# An antibody Fv against an archaeal ArsR regulator

A phenylalanine on a strand of the target, an ArsR family transcriptional regulator from a Candidatus Bathyarchaeota archaeon, offers its ring to both chains of the starting antibody. Nearby lie a tyrosine, a lysine, helical surfaces and an acidic loop.

Target: MRKKMNIDDLIMEVLREAGRPLTTVEIADMVLAKKEVCLDEIPLYLNRLEKTGLIVKKFDVKTKTYFWSLS

Starting Fv: VH: EVQLVESGGGLVQPGGSLRLSCAASGFSISDYDIHWVRQAPGKGLEWVAYIILEEDATSYADSVKGRFTISADTSKNTAYLQMNSLRAEDTAVYYCARPDIGGTPTLAYWGQGTLVTVSS VL: DIQMTQSPSSLSASVGDRVTITCRASQSIASLLAWYQQKPGKAPKLLIYSASSLQSGVPSRFSGSRSGTDFTLTISSLQPEDFATYYCQQAAMMSPTFGQGTKVEIK

Folding the sequences together gives this model.
């Protein structure tokens, strides 16, 4: 068996599979559902990915949450 | 070094108004969500309001909605809480706070607090 | 809104005791939970973010864990400086919600 995917790859995969913008909570739960370890810093990984331009964030004032999607 | 300093607290009669200030240093308030959190004497923490300048967004707890207004002056690097129609239950220490990572309200930095007493 | 139910409201313990405090969210918040310590007359101090990540400068006797919507703060060996009130807080929404607090007192 090859190594498990890292957190960045898991985030990108759940975003591709969803086909819609996801909240931080949705991403964290979907990454957990893949039974991968090390979920503690999902917000840190999301902000890092956003700075690279691979994902974008949009704030939703009604839900008071950020939504994340592929660039 | 990151600092937040609250001011403007004091004694006020019911129905009165006060404006609190949160002077920030070591960072730009344009880059982080700024929150007001209050604590009534002997009670727990209650979130009051946020301003997210990057998103042009403000929000309020139901207990203060329509009476309190959060704002900011970026040229002074200062956030404000205008409190109108004050009630006895608004008596509290008011803290301003910001997170370590913007967009995640894990409040890593707090001011010392300013006391607001609403009493006849 | 997301409600945070914290227990117990207070506890008495001796120096050296293992102390656990629990917090339950009314809906999924993933691991987006923070723990704060507050001493009388002081602002809250962030201890733990993302349910289990220790804030810089916080002693390693503090730890956090998650099981579903149940969260636990543990102090493995209580020290005199740990007598304080502890709050959990959900960080899933930009409008956070706090638990009601747990006062840890010296026996």

The structures and binding effects described here, however plausible, are predictions and not measurements. Numbering is sequential along each chain. Antibody residues are marked VH or VL, and unmarked residues are the target's. Each mutant is compared with the parent, the best design so far.

## VH Gly103Phe, VL Met94Trp/Ser95Gln

Mutant VH Gly103Phe with VL Met94Trp/Ser95Gln has its predicted binding preserved. VH Phe103 reaches Asn47, Lys57, Tyr66 and Trp68, where glycine only grazed Tyr66. VL Trp94 keeps the methionine's partners. VL Gln95 gains a hydrogen bond to Lys64 while VH Ser59 loses one, so gains and losses may cancel. The starting design remains the parent.

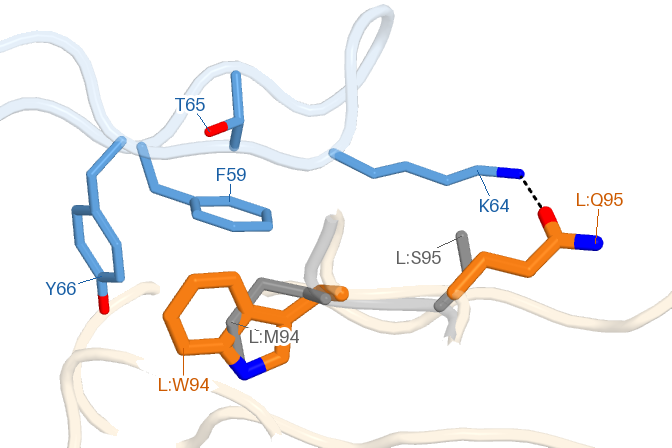
VL Met94Trp/Ser95Gln near Phe59, Lys64 and Tyr66, with old side chains gray, new ones orange and target residues blue. Each close-up shows one of several predicted models, with close polar atoms joined by dashes; the discussion ignores those that don't recur across predictions.

## VH Gly103Ile, VL Leu32Trp/Ser52Phe/Ala92Lys

The computation for VH Gly103Ile with VL Leu32Trp/Ser52Phe/Ala92Lys gives essentially unaltered binding. VH Ile103 settles against Pro43, Leu46, Tyr66 and Trp68, VL Trp32 extends to Ala28 and Ile42, and VL Lys92 meets Val25. However, VL loses hydrogen bonds to Asp29, Asp40 and Glu41, perhaps offsetting the added nonpolar contact. The parent stays.

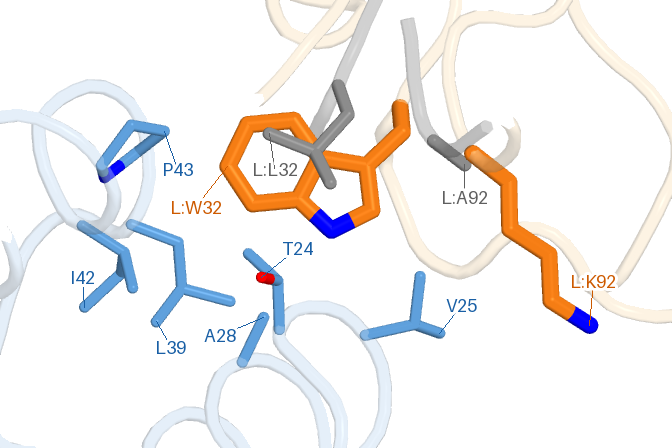
VL Leu32Trp/Ala92Lys near Thr24, Val25, Ala28 and Pro43.

## VH Gly103Ser, VL Ala30Leu/Ser53Tyr/Ser95Asn

Against the target, VH Gly103Ser with VL Ala30Leu/Ser53Tyr/Ser95Asn is a predicted regression from the parent. VL Ala30 rested against Val25, and the other positions made only glancing contact. Every replacement adds bulk, so crowding is conceivable, but the mutant cannot be placed reliably enough to tell. It is dropped.

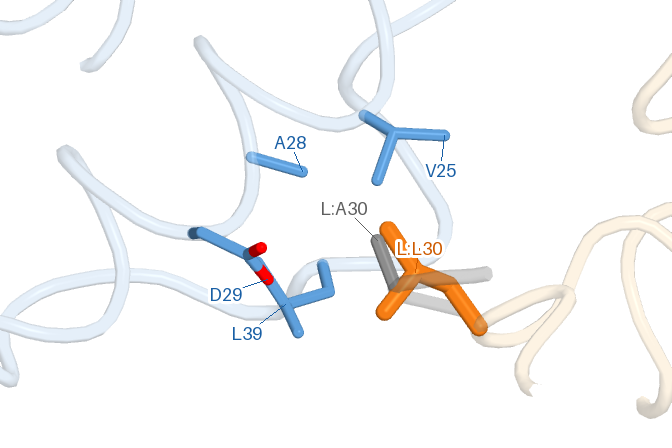
VL Ala30Leu near Val25, Ala28 and Asp29.

## VL Ile29Thr/Tyr49Phe/Ser52Arg

Engineered into the parent, VL Ile29Thr/Tyr49Phe/Ser52Arg is expected to preserve binding. VL Arg52 turns a hydrogen bond with Asp40 into a salt bridge, while VL Phe49 lacks the hydroxyl that bonded to Glu41. VL Thr29 stays peripheral. The acidic loop seems to have traded one polar partner for another, and the parent is retained.

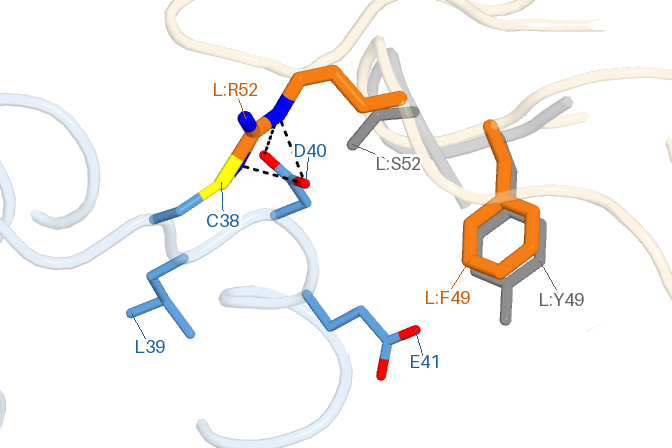
VL Tyr49Phe/Ser52Arg near Cys38, Asp40 and Glu41.

## VH Ser59Thr, VL Ser28Thr

Mutant VH Ser59Thr with VL Ser28Thr shows diminished binding in the prediction. These serines hydrogen-bonded to Lys64 and Asp29, respectively. Threonine keeps the hydroxyl, but its extra methyl can restrict where that group points. With no dependable model of the complex, the cause remains open. Both serines stay.

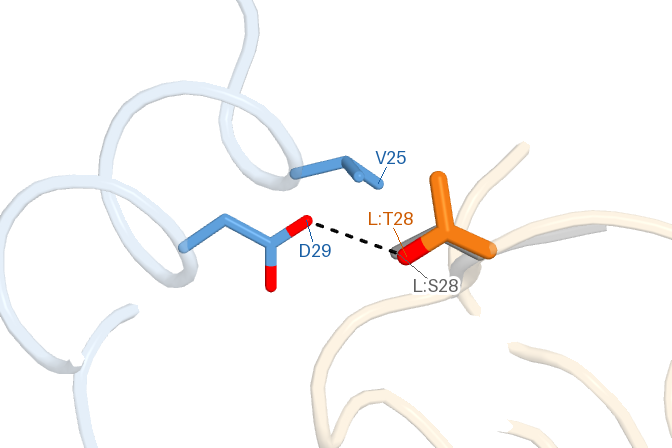
VL Ser28Thr near Val25 and Asp29.

## VH Glu55Phe/Gly103Tyr, VL Ser53Tyr/Met94Val

VH Glu55Phe/Gly103Tyr with VL Ser53Tyr/Met94Val is computed to bind more weakly. VH Glu55 and VL Met94 both lay against Phe59 and Tyr66, and short, branched valine may lack methionine's reach. The new rings also need room. The mutant's placement is too uncertain to test either idea, and it is set aside.

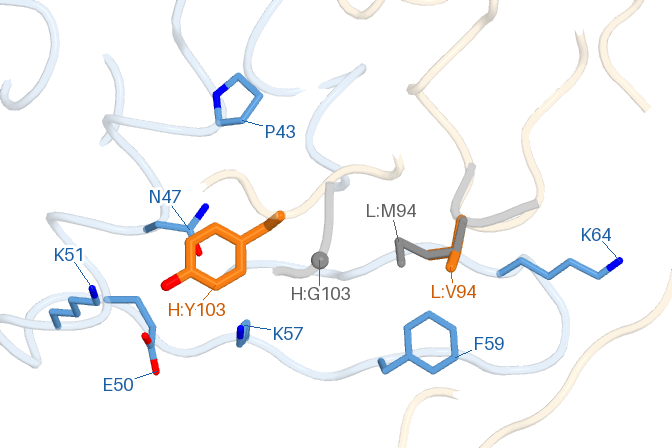
VH Gly103Tyr and VL Met94Val, laid onto the parent's pose, near Asn47, Lys57, Phe59 and Lys64.

## VH Glu55Phe/Thr104Leu, VL Met93Ile/Met94Val

VH Glu55Phe/Thr104Leu with VL Met93Ile/Met94Val falls behind the parent in modelled binding. It replaces the threonine beside Pro43 and both flexible methionines along Lys64. Again no trustworthy complex emerges. VH Phe55 and VL Val94 recur from the previous mutant, making them suspects without separating their effects. The parent stands.

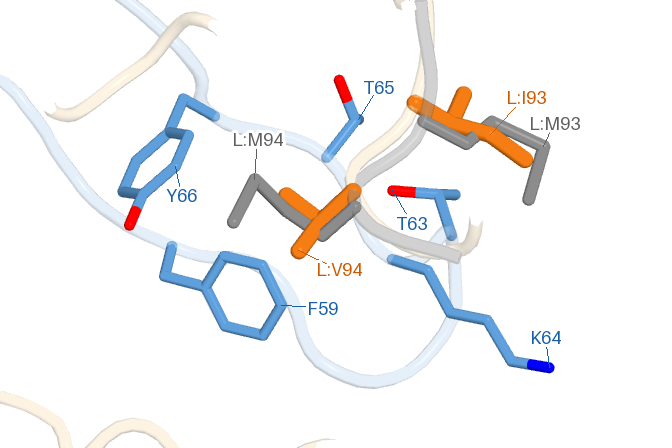
VL Met93Ile/Met94Val near Phe59, Lys64 and Tyr66.

## VH Tyr50Phe/Gly102Tyr

Introducing VH Tyr50Phe/Gly102Tyr tightens predicted binding. Both positions previously only brushed the target. VH Phe50 now meets Phe59, while VH Tyr102 lies against Tyr66, hydrogen-bonds to it, and bonds through its backbone to Asn47. These additions plausibly outweigh the lost contact between VL Tyr49 and Glu41. This mutant becomes the parent.

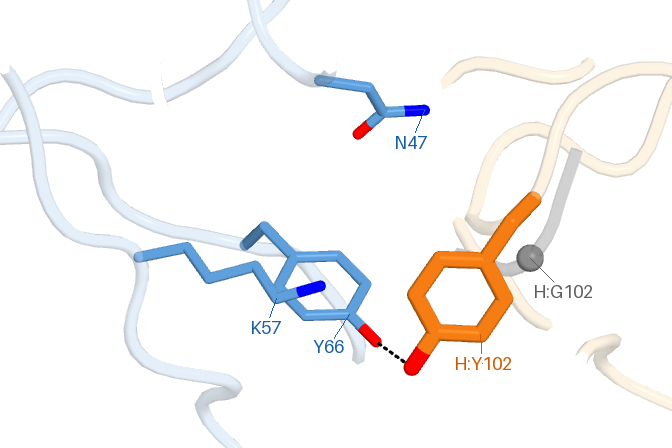
VH Gly102Tyr near Asn47, Lys57 and Tyr66.

## VH Glu55Tyr/Gly103Ser

Mutant VH Glu55Tyr/Gly103Ser leaves predicted binding about where it was. VH Tyr55 spreads along Lys57, Lys58 and Phe59, bonding to the Lys57 backbone in place of Tyr66. VH Ser103 bonds to Asn47, while VH Tyr102 leaves Tyr66 for Glu50 and Lys57. Contacts appear rearranged more than strengthened, and the parent is kept.

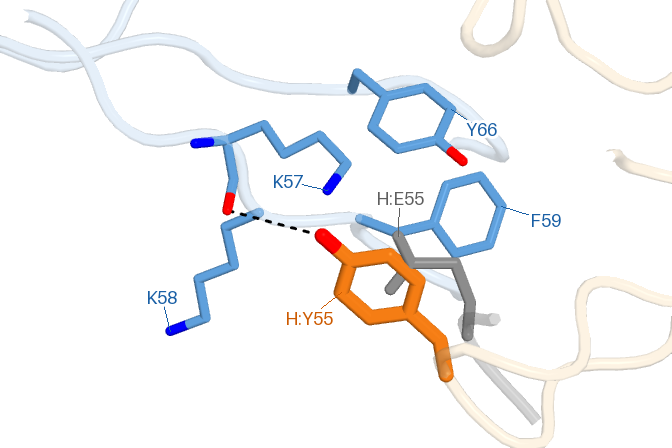
VH Glu55Tyr near Lys57, Lys58, Phe59 and Tyr66.

## VH Ile101Tyr/Tyr102Gly/Gly103Glu

For VH Ile101Tyr/Tyr102Gly/Gly103Glu, the computation gives much tighter binding. Where isoleucine touched Pro43, VH Tyr101 covers Pro43, Leu44 and Asn47 and hydrogen-bonds to the Leu44 backbone. VH Glu103 rests against Tyr66 and Trp68, bonds to Asn47 and forms a salt bridge with Lys57, despite the like charge of nearby Glu50.

Restoring VH Gly102 sacrifices the tyrosine's contacts but may give the loop room to seat its neighbors. Credit belongs to the set, which is carried forward as the parent.

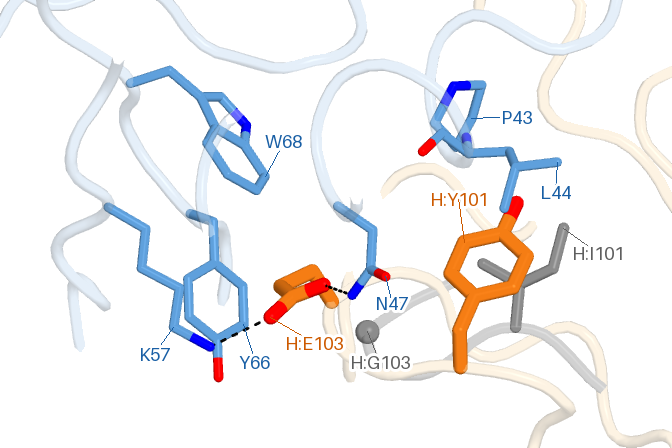
VH Ile101Tyr/Gly103Glu near Pro43, Leu44, Asn47, Lys57, Tyr66 and Trp68.

## VH Phe50Tyr, VL Tyr49Lys/Ser52Gly/Ser53Gly

VH Phe50Tyr with VL Tyr49Lys/Ser52Gly/Ser53Gly is a large predicted improvement on the parent. VL Lys49, a framework residue, forms a salt bridge with Glu41 where tyrosine offered a hydrogen bond. The glycines only skim Leu39, and hydrogen bonds to Asp40 disappear, while VH Tyr101 and VL Ser50 now engage Glu41. VH Tyr50 eases away from Phe59.

Complementary charge and less bulk may let the acidic loop settle around Glu41, though no replacement is isolated. This is the new parent.

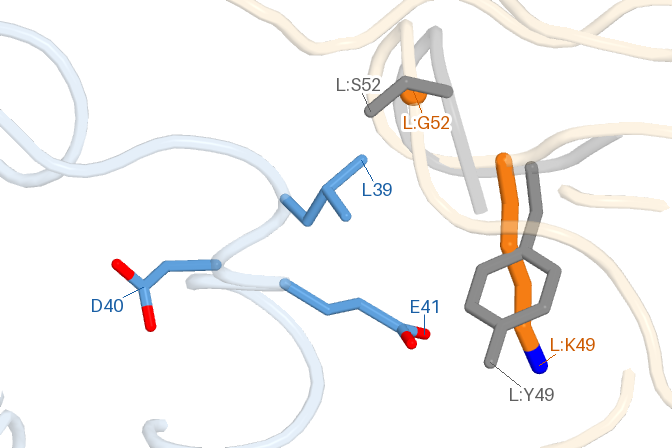
VL Tyr49Lys/Ser52Gly near Leu39, Asp40 and Glu41.

## VH Ser28Thr/Tyr50Phe

Built into the parent, VH Ser28Thr/Tyr50Phe should preserve binding, according to the model. VH residue 28 has no lasting target contact in either form. VH Phe50 regains Phe59 without evident benefit, suggesting that this position contributed little to the earlier gains. Neither replacement is kept.

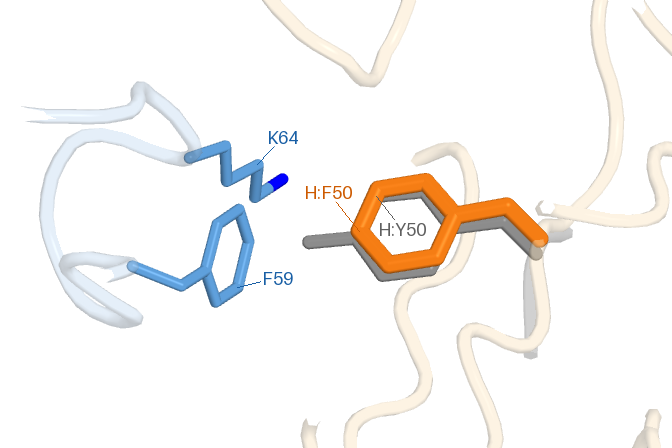
VH Tyr50Phe near Phe59 and Lys64.

## VH Glu54Asn/Ser59Tyr/Tyr101Ile

Mutant VH Glu54Asn/Ser59Tyr/Tyr101Ile has sharply diminished predicted binding. VH Asn54 loses the glutamate's salt bridge with Lys57, and VH Tyr59 touches Lys64 without the serine's hydrogen bond. VH Ile101 keeps Pro43 and Leu44 but gives up Glu41 and Asn47. Each replacement removes a polar link, so all could contribute. The parent stays.

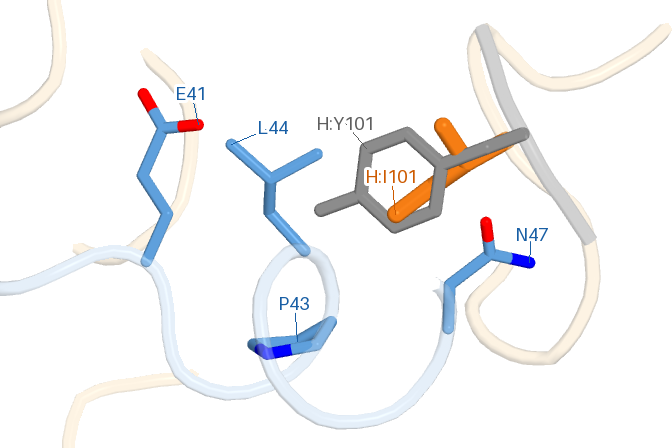
VH Tyr101Ile near Glu41, Pro43, Leu44 and Asn47.

## VH Ser59Ala/Tyr101Leu, VL Ser28Tyr/Met94Ile

Computed binding for VH Ser59Ala/Tyr101Leu with VL Ser28Tyr/Met94Ile is far weaker. VH Leu101 covers the helix but has no hydroxyl for Glu41, just as VH Ala59 has none for Lys64. VL Ile94 loses side-chain contact with Lys64. VL Tyr28 still bonds to Asp29, but the VL Arg66 salt bridge there vanishes. Nonpolar contact seems a poor substitute for these links, and the mutant is dropped.

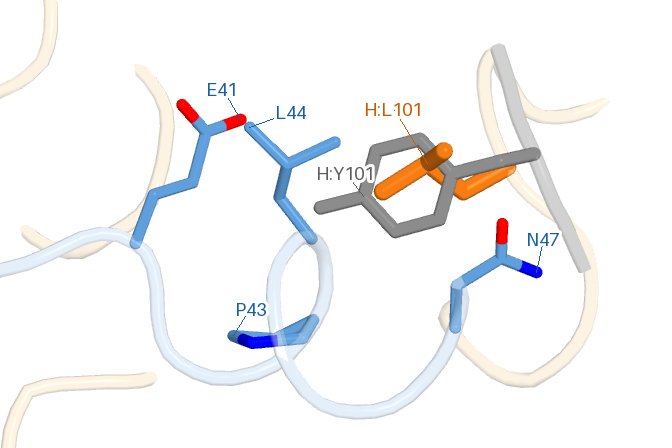
VH Tyr101Leu near Glu41, Pro43, Leu44 and Asn47.

## VH Tyr101Trp/Glu103Phe, VL Gly53Ile/Met94Asp

VH Tyr101Trp/Glu103Phe with VL Gly53Ile/Met94Asp is a large predicted regression. VH Trp101 keeps the helix but loses Glu41, so an aromatic ring alone may not suffice. VH Phe103 meets Tyr66 and Trp68 without the salt bridge to Lys57 or the hydrogen bond to Asn47. VL Ile53 presses against the acidic loop, and short, charged VL Asp94 largely withdraws from Phe59, Lys64 and Tyr66. None is retained.

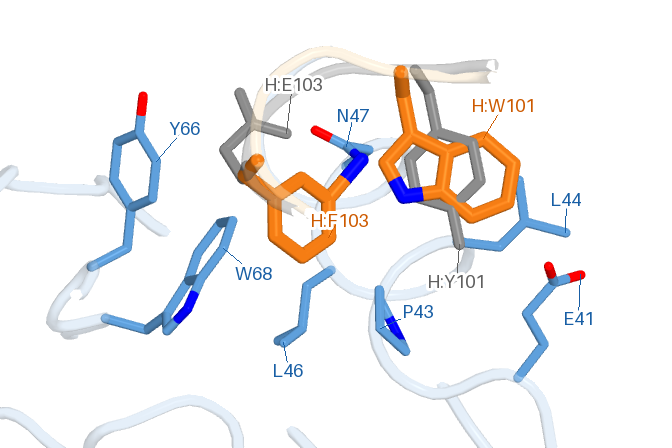
VH Tyr101Trp/Glu103Phe near Glu41, Pro43, Asn47, Tyr66 and Trp68.

## VH Tyr101Gly, VL Lys49Tyr/Ala92Phe

Engineering in VH Tyr101Gly with VL Lys49Tyr/Ala92Phe greatly loosens predicted binding. It removes the tyrosine and lysine that held Glu41 and adds a ring near Val25 and Thr65. Losing that grip is a reasonable explanation, but no reliable complex is available to confirm it. The parent stands.

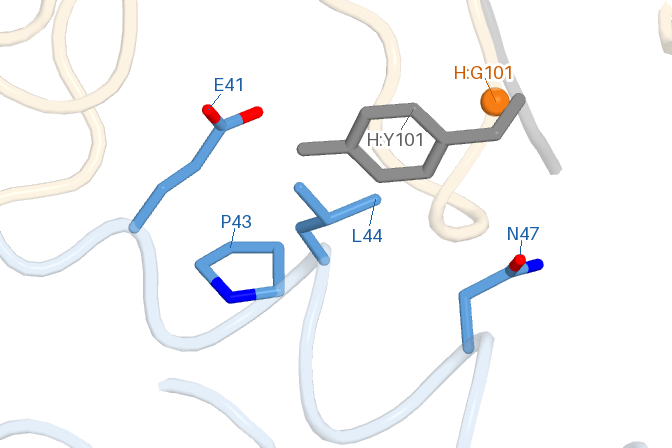
VH Tyr101Gly, laid onto the parent's pose, near Glu41, Pro43, Leu44 and Asn47.

## VH Tyr50Phe, VL Gly53Ser

Mutant VH Tyr50Phe with VL Gly53Ser has roughly the parent's predicted binding. VH Phe50 again meets Phe59, and VL Ser53 adds a hydrogen bond to Glu41, which may already be well served. Glycine thus seems unnecessary at VL position 53. The parent is unchanged.

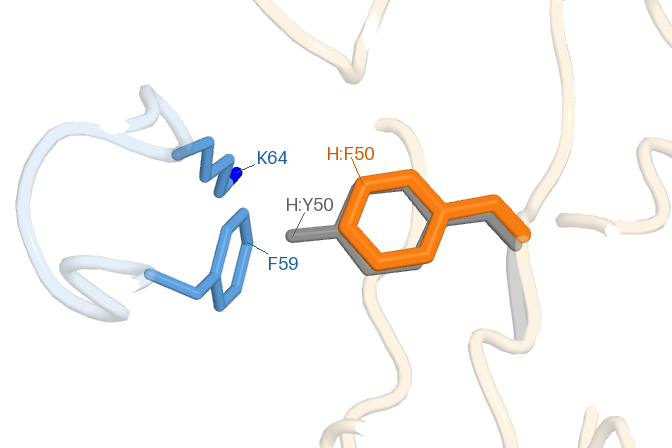
VH Tyr50Phe near Phe59 and Lys64.

## The resulting design

The best design carries VH Ile101Tyr/Gly103Glu and VL Tyr49Lys/Ser52Gly/Ser53Gly. Its interface is confidently modelled, and its predicted binding is far stronger than at the start.

Final Fv: VH: EVQLVESGGGLVQPGGSLRLSCAASGFSISDYDIHWVRQAPGKGLEWVAYIILEEDATSYADSVKGRFTISADTSKNTAYLQMNSLRAEDTAVYYCARPDYGETPTLAYWGQGTLVTVSS VL: DIQMTQSPSSLSASVGDRVTITCRASQSIASLLAWYQQKPGKAPKLLIKSAGGLQSGVPSRFSGSRSGTDFTLTISSLQPEDFATYYCQQAAMMSPTFGQGTKVEIK

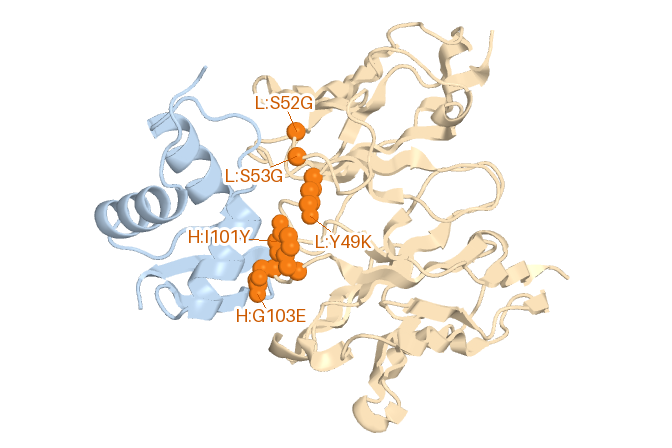
The final complex, with the target pale blue, the Fv pale orange and side chains that differ from the start as orange spheres.

## What this target wants from a binder

The predictions favor side chains that combine surface contact with a well-placed polar group. At VH 101, tyrosine covers Pro43, Leu44 and Asn47 while bonding to Glu41. At VH 103, glutamate lies against Tyr66 and Trp68 while pairing with Lys57, helped by VH Glu54. The acidic loop suits lysine at VL 49, with small residues at VL 52 and 53.

The best models also keep VH Ile52, VH Glu55 and VL Met94 around Phe59, VH Ser59 on Lys64, VL Leu32 against Val25 and Pro43, and VL Ser28 and VL Arg66 on Asp29. VH 50 accepts tyrosine or phenylalanine.

The predictions discourage trading these polar links for nonpolar bulk, replacing VH Tyr101, or putting short or branched residues at VL 94. Because replacements always came in groups, these preferences are firmer for the combinations than for any single position.